# A nanobody interface with a putative sterol carrier protein

The target was a putative sterol carrier protein from Clostridia.

Target sequence: MFTLEETVEKLKENISAPPGMEATTATYQFILEGDGGGNYILKFQDGRGSIEQGTAENPDVTITMQVSDFIDLVSGKLNAITAFMTGKLTISGDFNLALKLQSLL

Starting nanobody, numbered sequentially rather than by an antibody scheme: QVQLQESGGGLVQAGGSLRLSCTTSGLTFSNRLMSWFRQAPGEEREFVGAILWSDGFTDYADSVKGRFTISRDNAKNTFYLQMNSLKTEDTAVYYCAAVPFRSRRYPEYDTYWGQGTQVTVSS

All structures and binding effects described here were inferred by computation, and none was observed experimentally.

## The CDR loops and the target's helices

The first candidate combined D59H in CDR2 with F101K in CDR3 and was predicted to impair binding severely. In the starting nanobody, D59 formed a hydrogen bond with target Q102, and F101 lay against target F95. The mutant could not be placed reliably on the target, so the cost could not be traced to either contact.

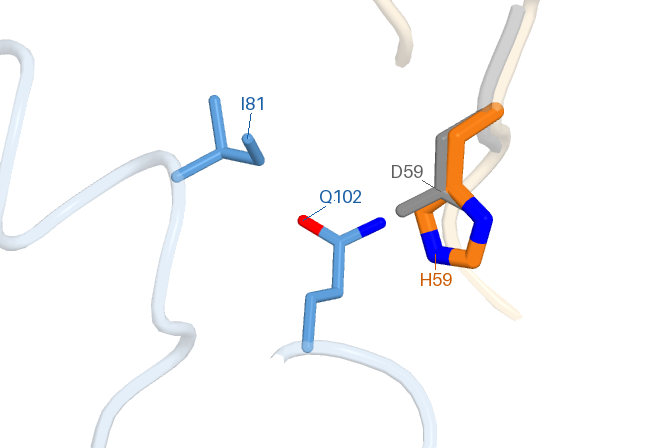
D59H laid onto the starting pose near target I81 and Q102, with the old side chain in gray, the new one in orange and target residues in blue. Only one of the repeated predictions is pictured each time, with dashes for its possible hydrogen bonds; the text goes by what most predictions agree on, which may be fewer bonds.

F29S in CDR1 and P100V in CDR3 were together predicted to improve binding, and this candidate became the current lead. Neither position held a stable target contact before or after, but the pose shifted. Binder L33 moved from target F84 to I81 and L99, and binder L52 reached target N96, while binder F37 and F57 left target T82 and L99, respectively. The benefit was probably indirect, perhaps arising from altered loop conformations.

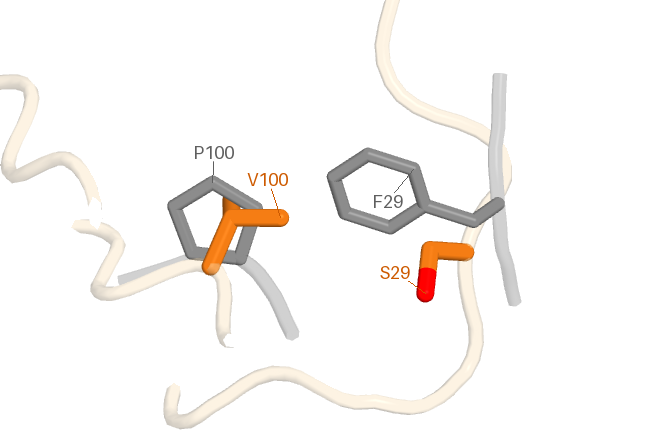
F29S and P100V, with the old binder laid onto the new pose and no target residue near enough to draw.

## CDR3, CDR2 and the segment around target G93

The CDR3 mutations S103E and Y109F left predicted binding essentially unchanged and were not kept. Binder S103 had only grazed target F95, and glutamate found no lasting partner. Phenylalanine at binder position 109 rested against target F84 as tyrosine had, suggesting that the hydroxyl contributed little in this pose.

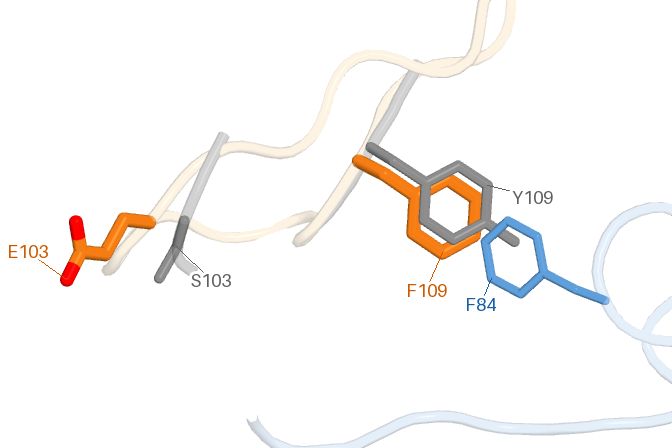
Y109F and S103E, shown with target F84.

Pairing S54G in CDR2 with P107A in CDR3 was predicted to diminish binding. Glycine, which lacks a side chain, gave up the serine's hydrogen bond to target N96, whereas alanine brushed target I91 and S92 much as proline had. Binder L33 and F101 also lost target L99, and binder D55 lost its salt bridge to target K100. Both mutations increase backbone freedom and may have loosened the loops.

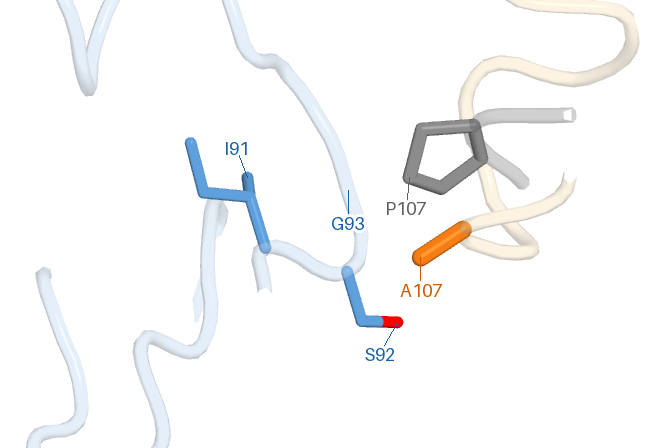
P107A beside target I91, S92 and G93.

A candidate carrying D55L in CDR2 with S103I and R105T in CDR3 was predicted to impair binding greatly. In the current lead, D55 paired with target K100, while R105 hydrogen-bonded to the backbone of target D60 and met target G93 through both packing and a backbone hydrogen bond. No dependable pose emerged for the mutant, leaving each mutation's share unresolved.

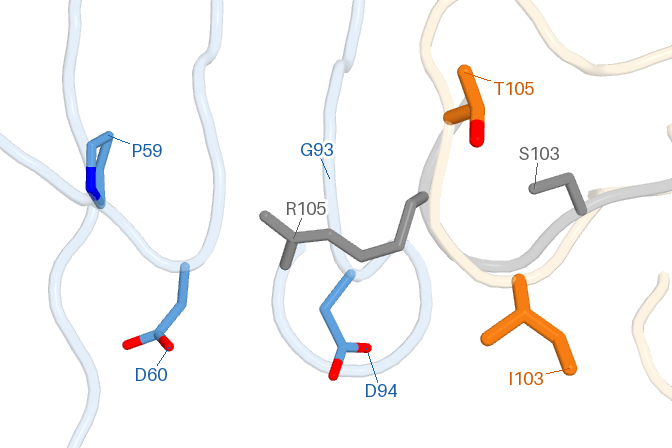
R105T and S103I, shown with target P59, D60, G93 and D94.

S54N and R105K had no appreciable effect on predicted binding, and the current lead was retained. Asparagine kept only a marginal contact with target N96, and lysine preserved none of the arginine's contacts with target D60 and G93. These polar interactions therefore appeared dispensable, at least when the replacements were chemically similar.

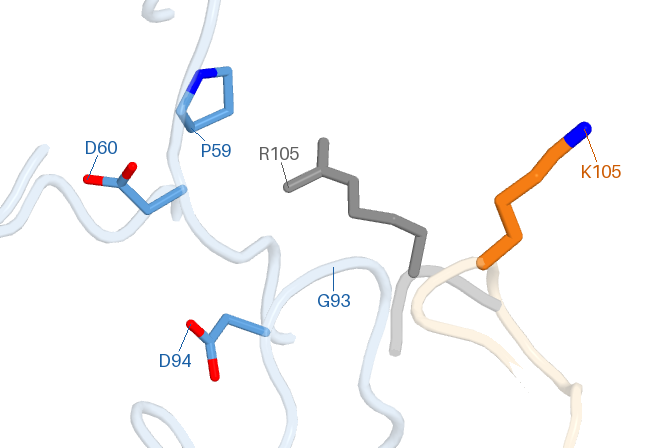
R105K, shown with target P59, D60, G93 and D94.

L52T in CDR2, together with A97M at the base of CDR3, was predicted to diminish binding. Leucine had spanned target N96, L99 and K100, but the shorter threonine reached only L99. Binder D55 and F57 also lost target K100, and binder F101 lost target L99. Methionine fitted more closely against target M85 than alanine had, apparently without offsetting these losses along the helix.

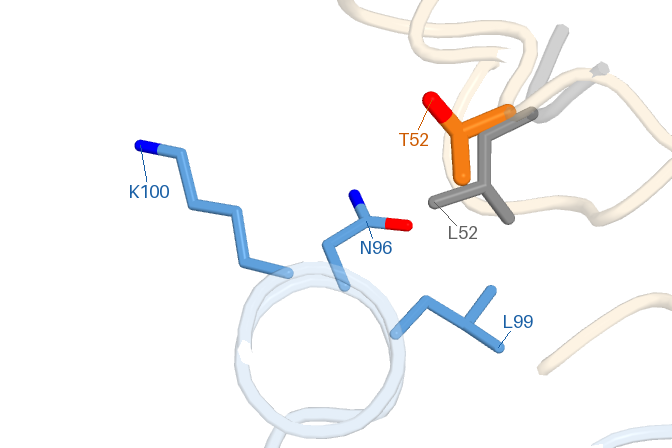
L52T beside target N96, L99 and K100.

The next candidate, S54R in CDR2 with R105F and Y109L in CDR3, was predicted to impair binding. The original residues had engaged target N96, the D60 and G93 backbones, and F84, respectively. Each replacement differed considerably in size or chemistry, but the mutant's placement was too uncertain to show which mattered.

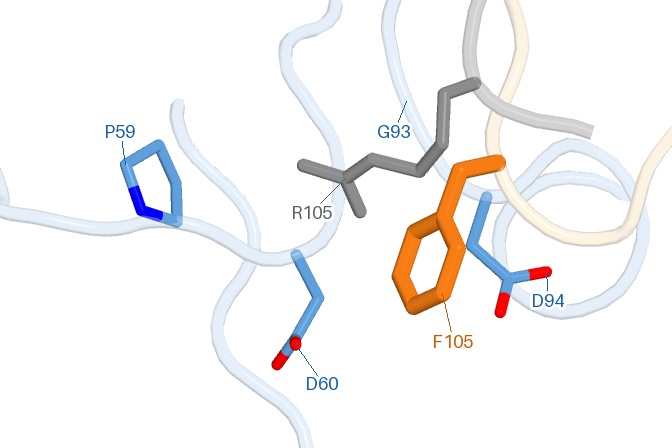
R105F, shown with target P59, D60, G93 and D94.

## The hydrophobic surface around target F84 and F95

Combining L33F in CDR1 with R104H and R105Q in CDR3 was predicted to diminish binding. Phenylalanine kept target I81 but exchanged L99 for F84. Histidine lost the light contacts that binder R104 had made along target G93 to N96, and glutamine only skimmed target G93 and D94. Binder D59, P107 and T111 gained contacts, but these seemingly did not compensate for the losses, which included the salt bridge to target K100.

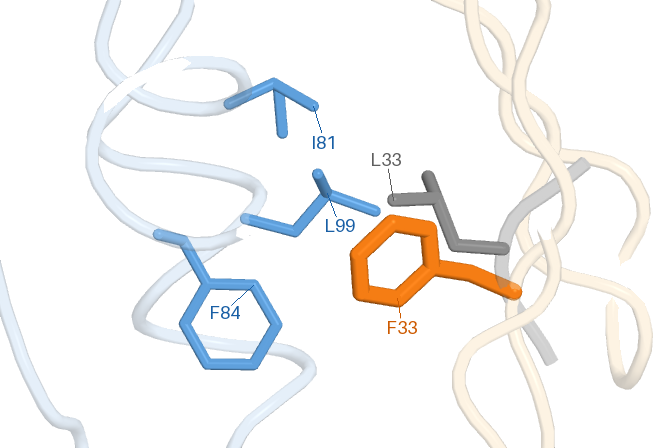
L33F among target I81, F84 and L99.

With F101L and P107N in CDR3, predicted binding stayed about level, and neither mutation was adopted. Binder F101 had lain against target F84, F95 and L99, whereas leucine made no persistent contact. Asparagine settled against target S92, and binder V99 and T111 gained packing with target F95 and M85, respectively. These gains may have balanced the loss of the aromatic ring.

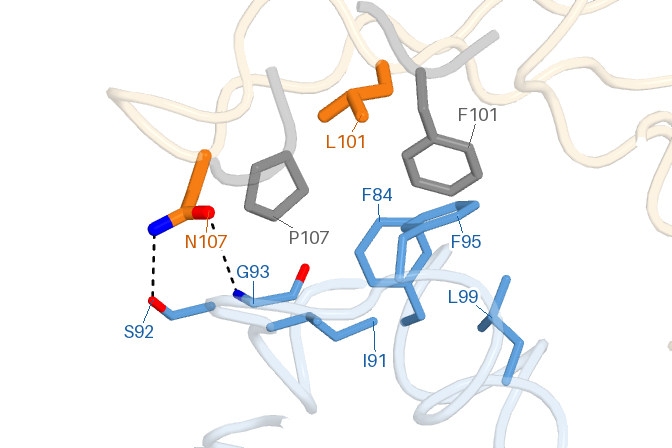
P107N and F101L, shown with target F84, I91, S92, G93, F95 and L99.

F57E in CDR2 and Y109W in CDR3 were jointly predicted to impair binding. Binder F57 had rested on target K100 and S103, and binder Y109 on target F84. Glutamate removed a nonpolar surface and tryptophan demanded more room. Either could have been responsible, and there was no trustworthy pose to distinguish them.

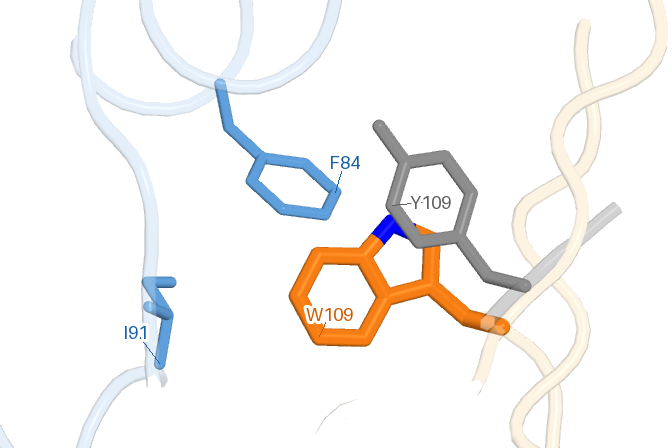
Y109W, shown with target F84 and I91.

N31I in CDR1, with F101R and T111G in CDR3, was predicted to boost binding greatly, and all three mutations passed into the current lead. Their own contacts did not explain the gain. Binder position 31 still had no stable partner, arginine gave up the phenylalanine's packing on target F84, F95 and L99, and glycine only grazed target F84 and M85.

The pose shifted, however. Binder R32 and L33 now met target F95, and framework F37 met target I81, while binder L52 lost target N96 and binder D55 and F57 lost target K100. In the new arrangement, binder Y109 lay among target F84, I91 and F95, and both it and binder P107 hydrogen-bonded to the backbone of target G93. Removing the ring at 101 or the side chain at 111 may have allowed this seating.

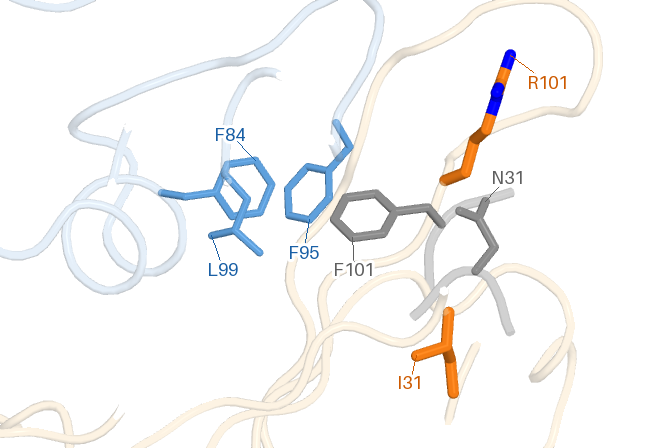
F101R and N31I, shown with target F84, F95 and L99.

## The flanks of CDR3

The CDR3 mutations A98D and P107V were predicted to diminish binding sharply. Valine preserved the proline's packing and backbone hydrogen bond with target G93 and added a hydrogen bond to target S92. Aspartate, like alanine, lay at the edge of target M85, while target F95 lost binder R32 and L52 and gained binder I31. An unpaired charge near a nonpolar surface was one plausible cause, and the loss of proline's rigidity another.

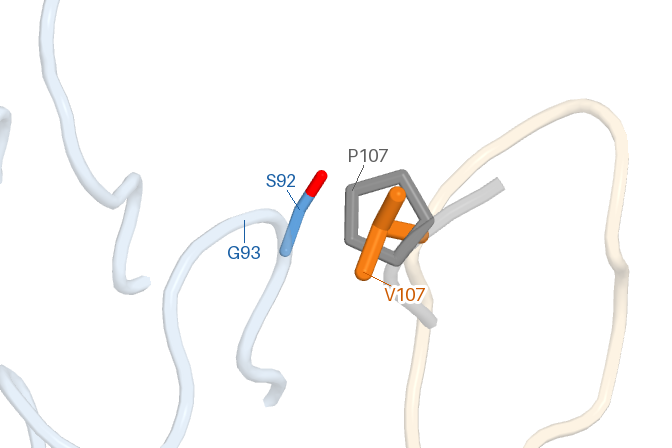
P107V beside target S92 and G93.

R105F, combined with the reversion G111T, was predicted to impair binding severely. Binder position 105 had no stable contact with either side chain, and threonine only brushed target M85. Elsewhere, binder P107 lost its backbone hydrogen bond to target G93, and binder F37 and A97 lost target I81 and M85, respectively. Binder A50 reached target I81, and CDR2 regained target K100. This partial return to earlier contacts suggested that G111 supported the newer pose, although its effect was not isolated.

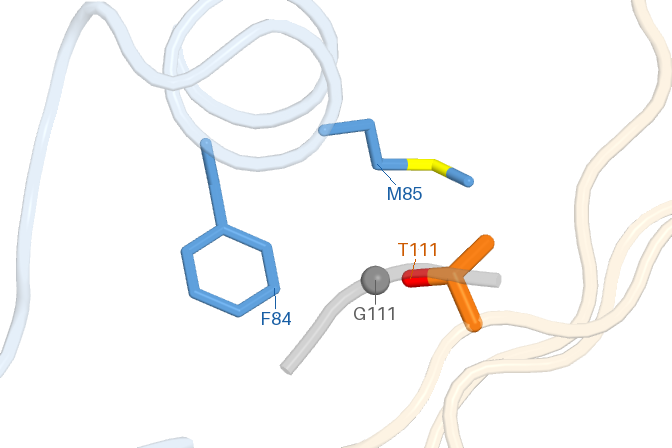
G111T beside target F84 and M85.

A candidate with S54T in CDR2 and A98F and Y109D in CDR3 was predicted to diminish binding greatly. It yielded no reliable pose. Aspartate was unlikely to replace the tyrosine's packing against target F84, I91 and F95, but crowding by phenylalanine near target M85 or disturbance of the hydrogen bond to target N96 could also have contributed.

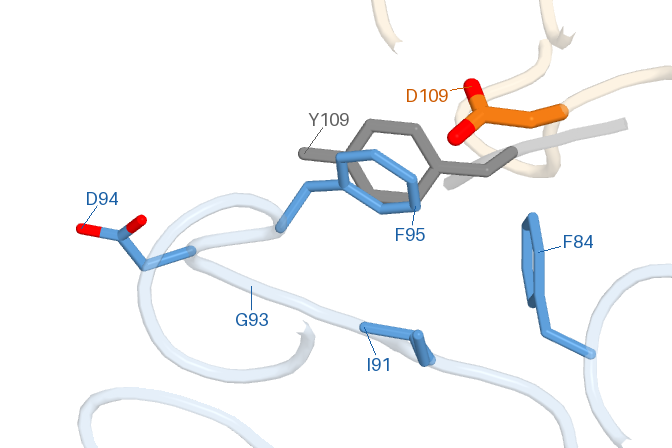
Y109D, shown with target F84, I91, G93, D94 and F95.

The adjacent CDR3 mutations Y109R and D110E were predicted to impair binding by a wide margin. Arginine retained none of the tyrosine's contacts, although the longer glutamate packed against target F84. Binder L33 and L52 lost target F95, and binder P107 lost its hydrogen bond to target G93, as CDR2 returned to target N96 and K100. The pattern was consistent with Y109 anchoring the current lead on this hydrophobic surface.

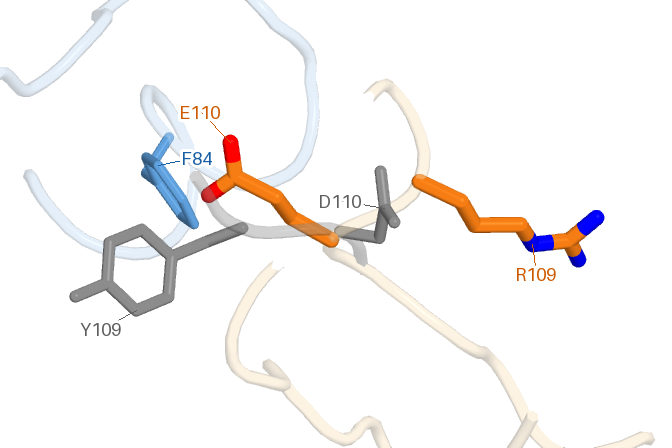
Y109R and D110E near target F84, with the old binder laid onto the new pose.

## CDR2 and target L99

L52S and F57W, both in CDR2, were predicted to improve binding and were carried forward. Binder L52 had packed against target F95 and L99, whereas serine only grazed L99. Binder F57 had lacked a stable contact in this pose, but tryptophan reached target L99. The smaller residue may have made room for the larger ring to cover that leucine, although neither mutation was tested alone.

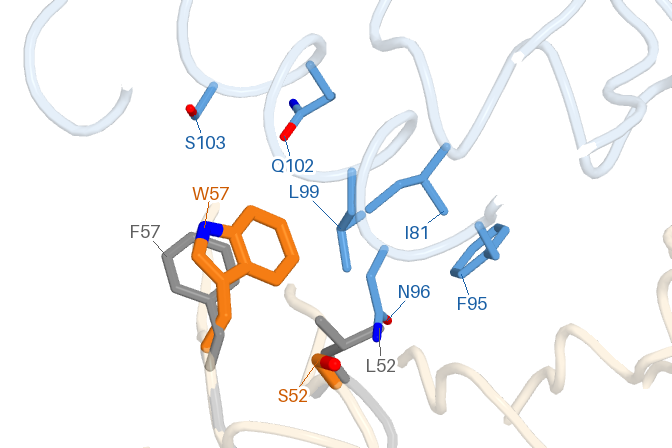
L52S and F57W, shown with target I81, F95, N96, L99, Q102 and S103.

## The interface as a whole

This last candidate was the best overall, carrying F29S, N31I, L52S, F57W, P100V, F101R and T111G. Together, these mutations were predicted to boost binding greatly over the starting nanobody, and the interface was modelled with confidence.

Final sequence: QVQLQESGGGLVQAGGSLRLSCTTSGLTSSIRLMSWFRQAPGEEREFVGAISWSDGWTDYADSVKGRFTISRDNAKNTFYLQMNSLKTEDTAVYYCAAVVRRSRRYPEYDGYWGQGTQVTVSS

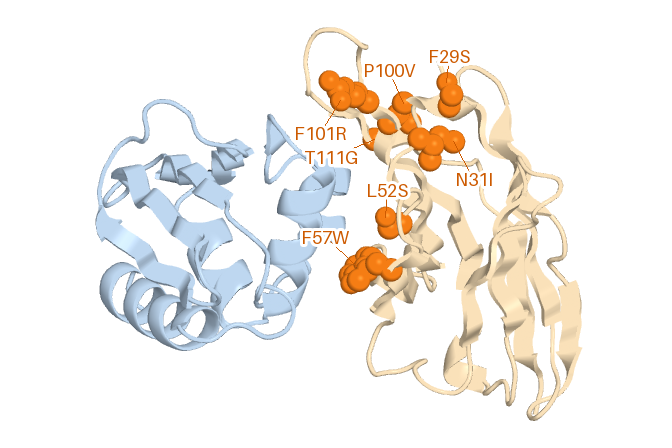
The final complex, with the target in pale blue, the binder in pale orange and side chains that differ from the start as orange spheres.

The predictions favored broad coverage of the nonpolar surface formed by target I81, F84, M85, F95 and L99. Tyrosine suited binder position 109, where it packed against target F84, I91 and F95 and hydrogen-bonded to the target backbone at G93 and F95. The binder's aliphatic L33 and V99, along with R32, also surrounded target F95, and a large aromatic residue at 57, paired with a small one at 52, covered target L99. The framework aromatics F37, F47 and W113, with binder A97, covered target N79, I81, T82 and M85. Binder P107 and S54 supplied hydrogen bonds to target G93 and N96, respectively.

The predictions also favored glycine at binder position 111 and loop mutations that appeared to act through the pose rather than by direct contact. They disfavored candidates with a charged residue at 109, a charged or bulky one at 98, or threonine restored at 111, although each of these came with other mutations. Regaining the salt bridge to target K100 did not rescue candidates that lost hydrophobic packing and the backbone pairing with target G93.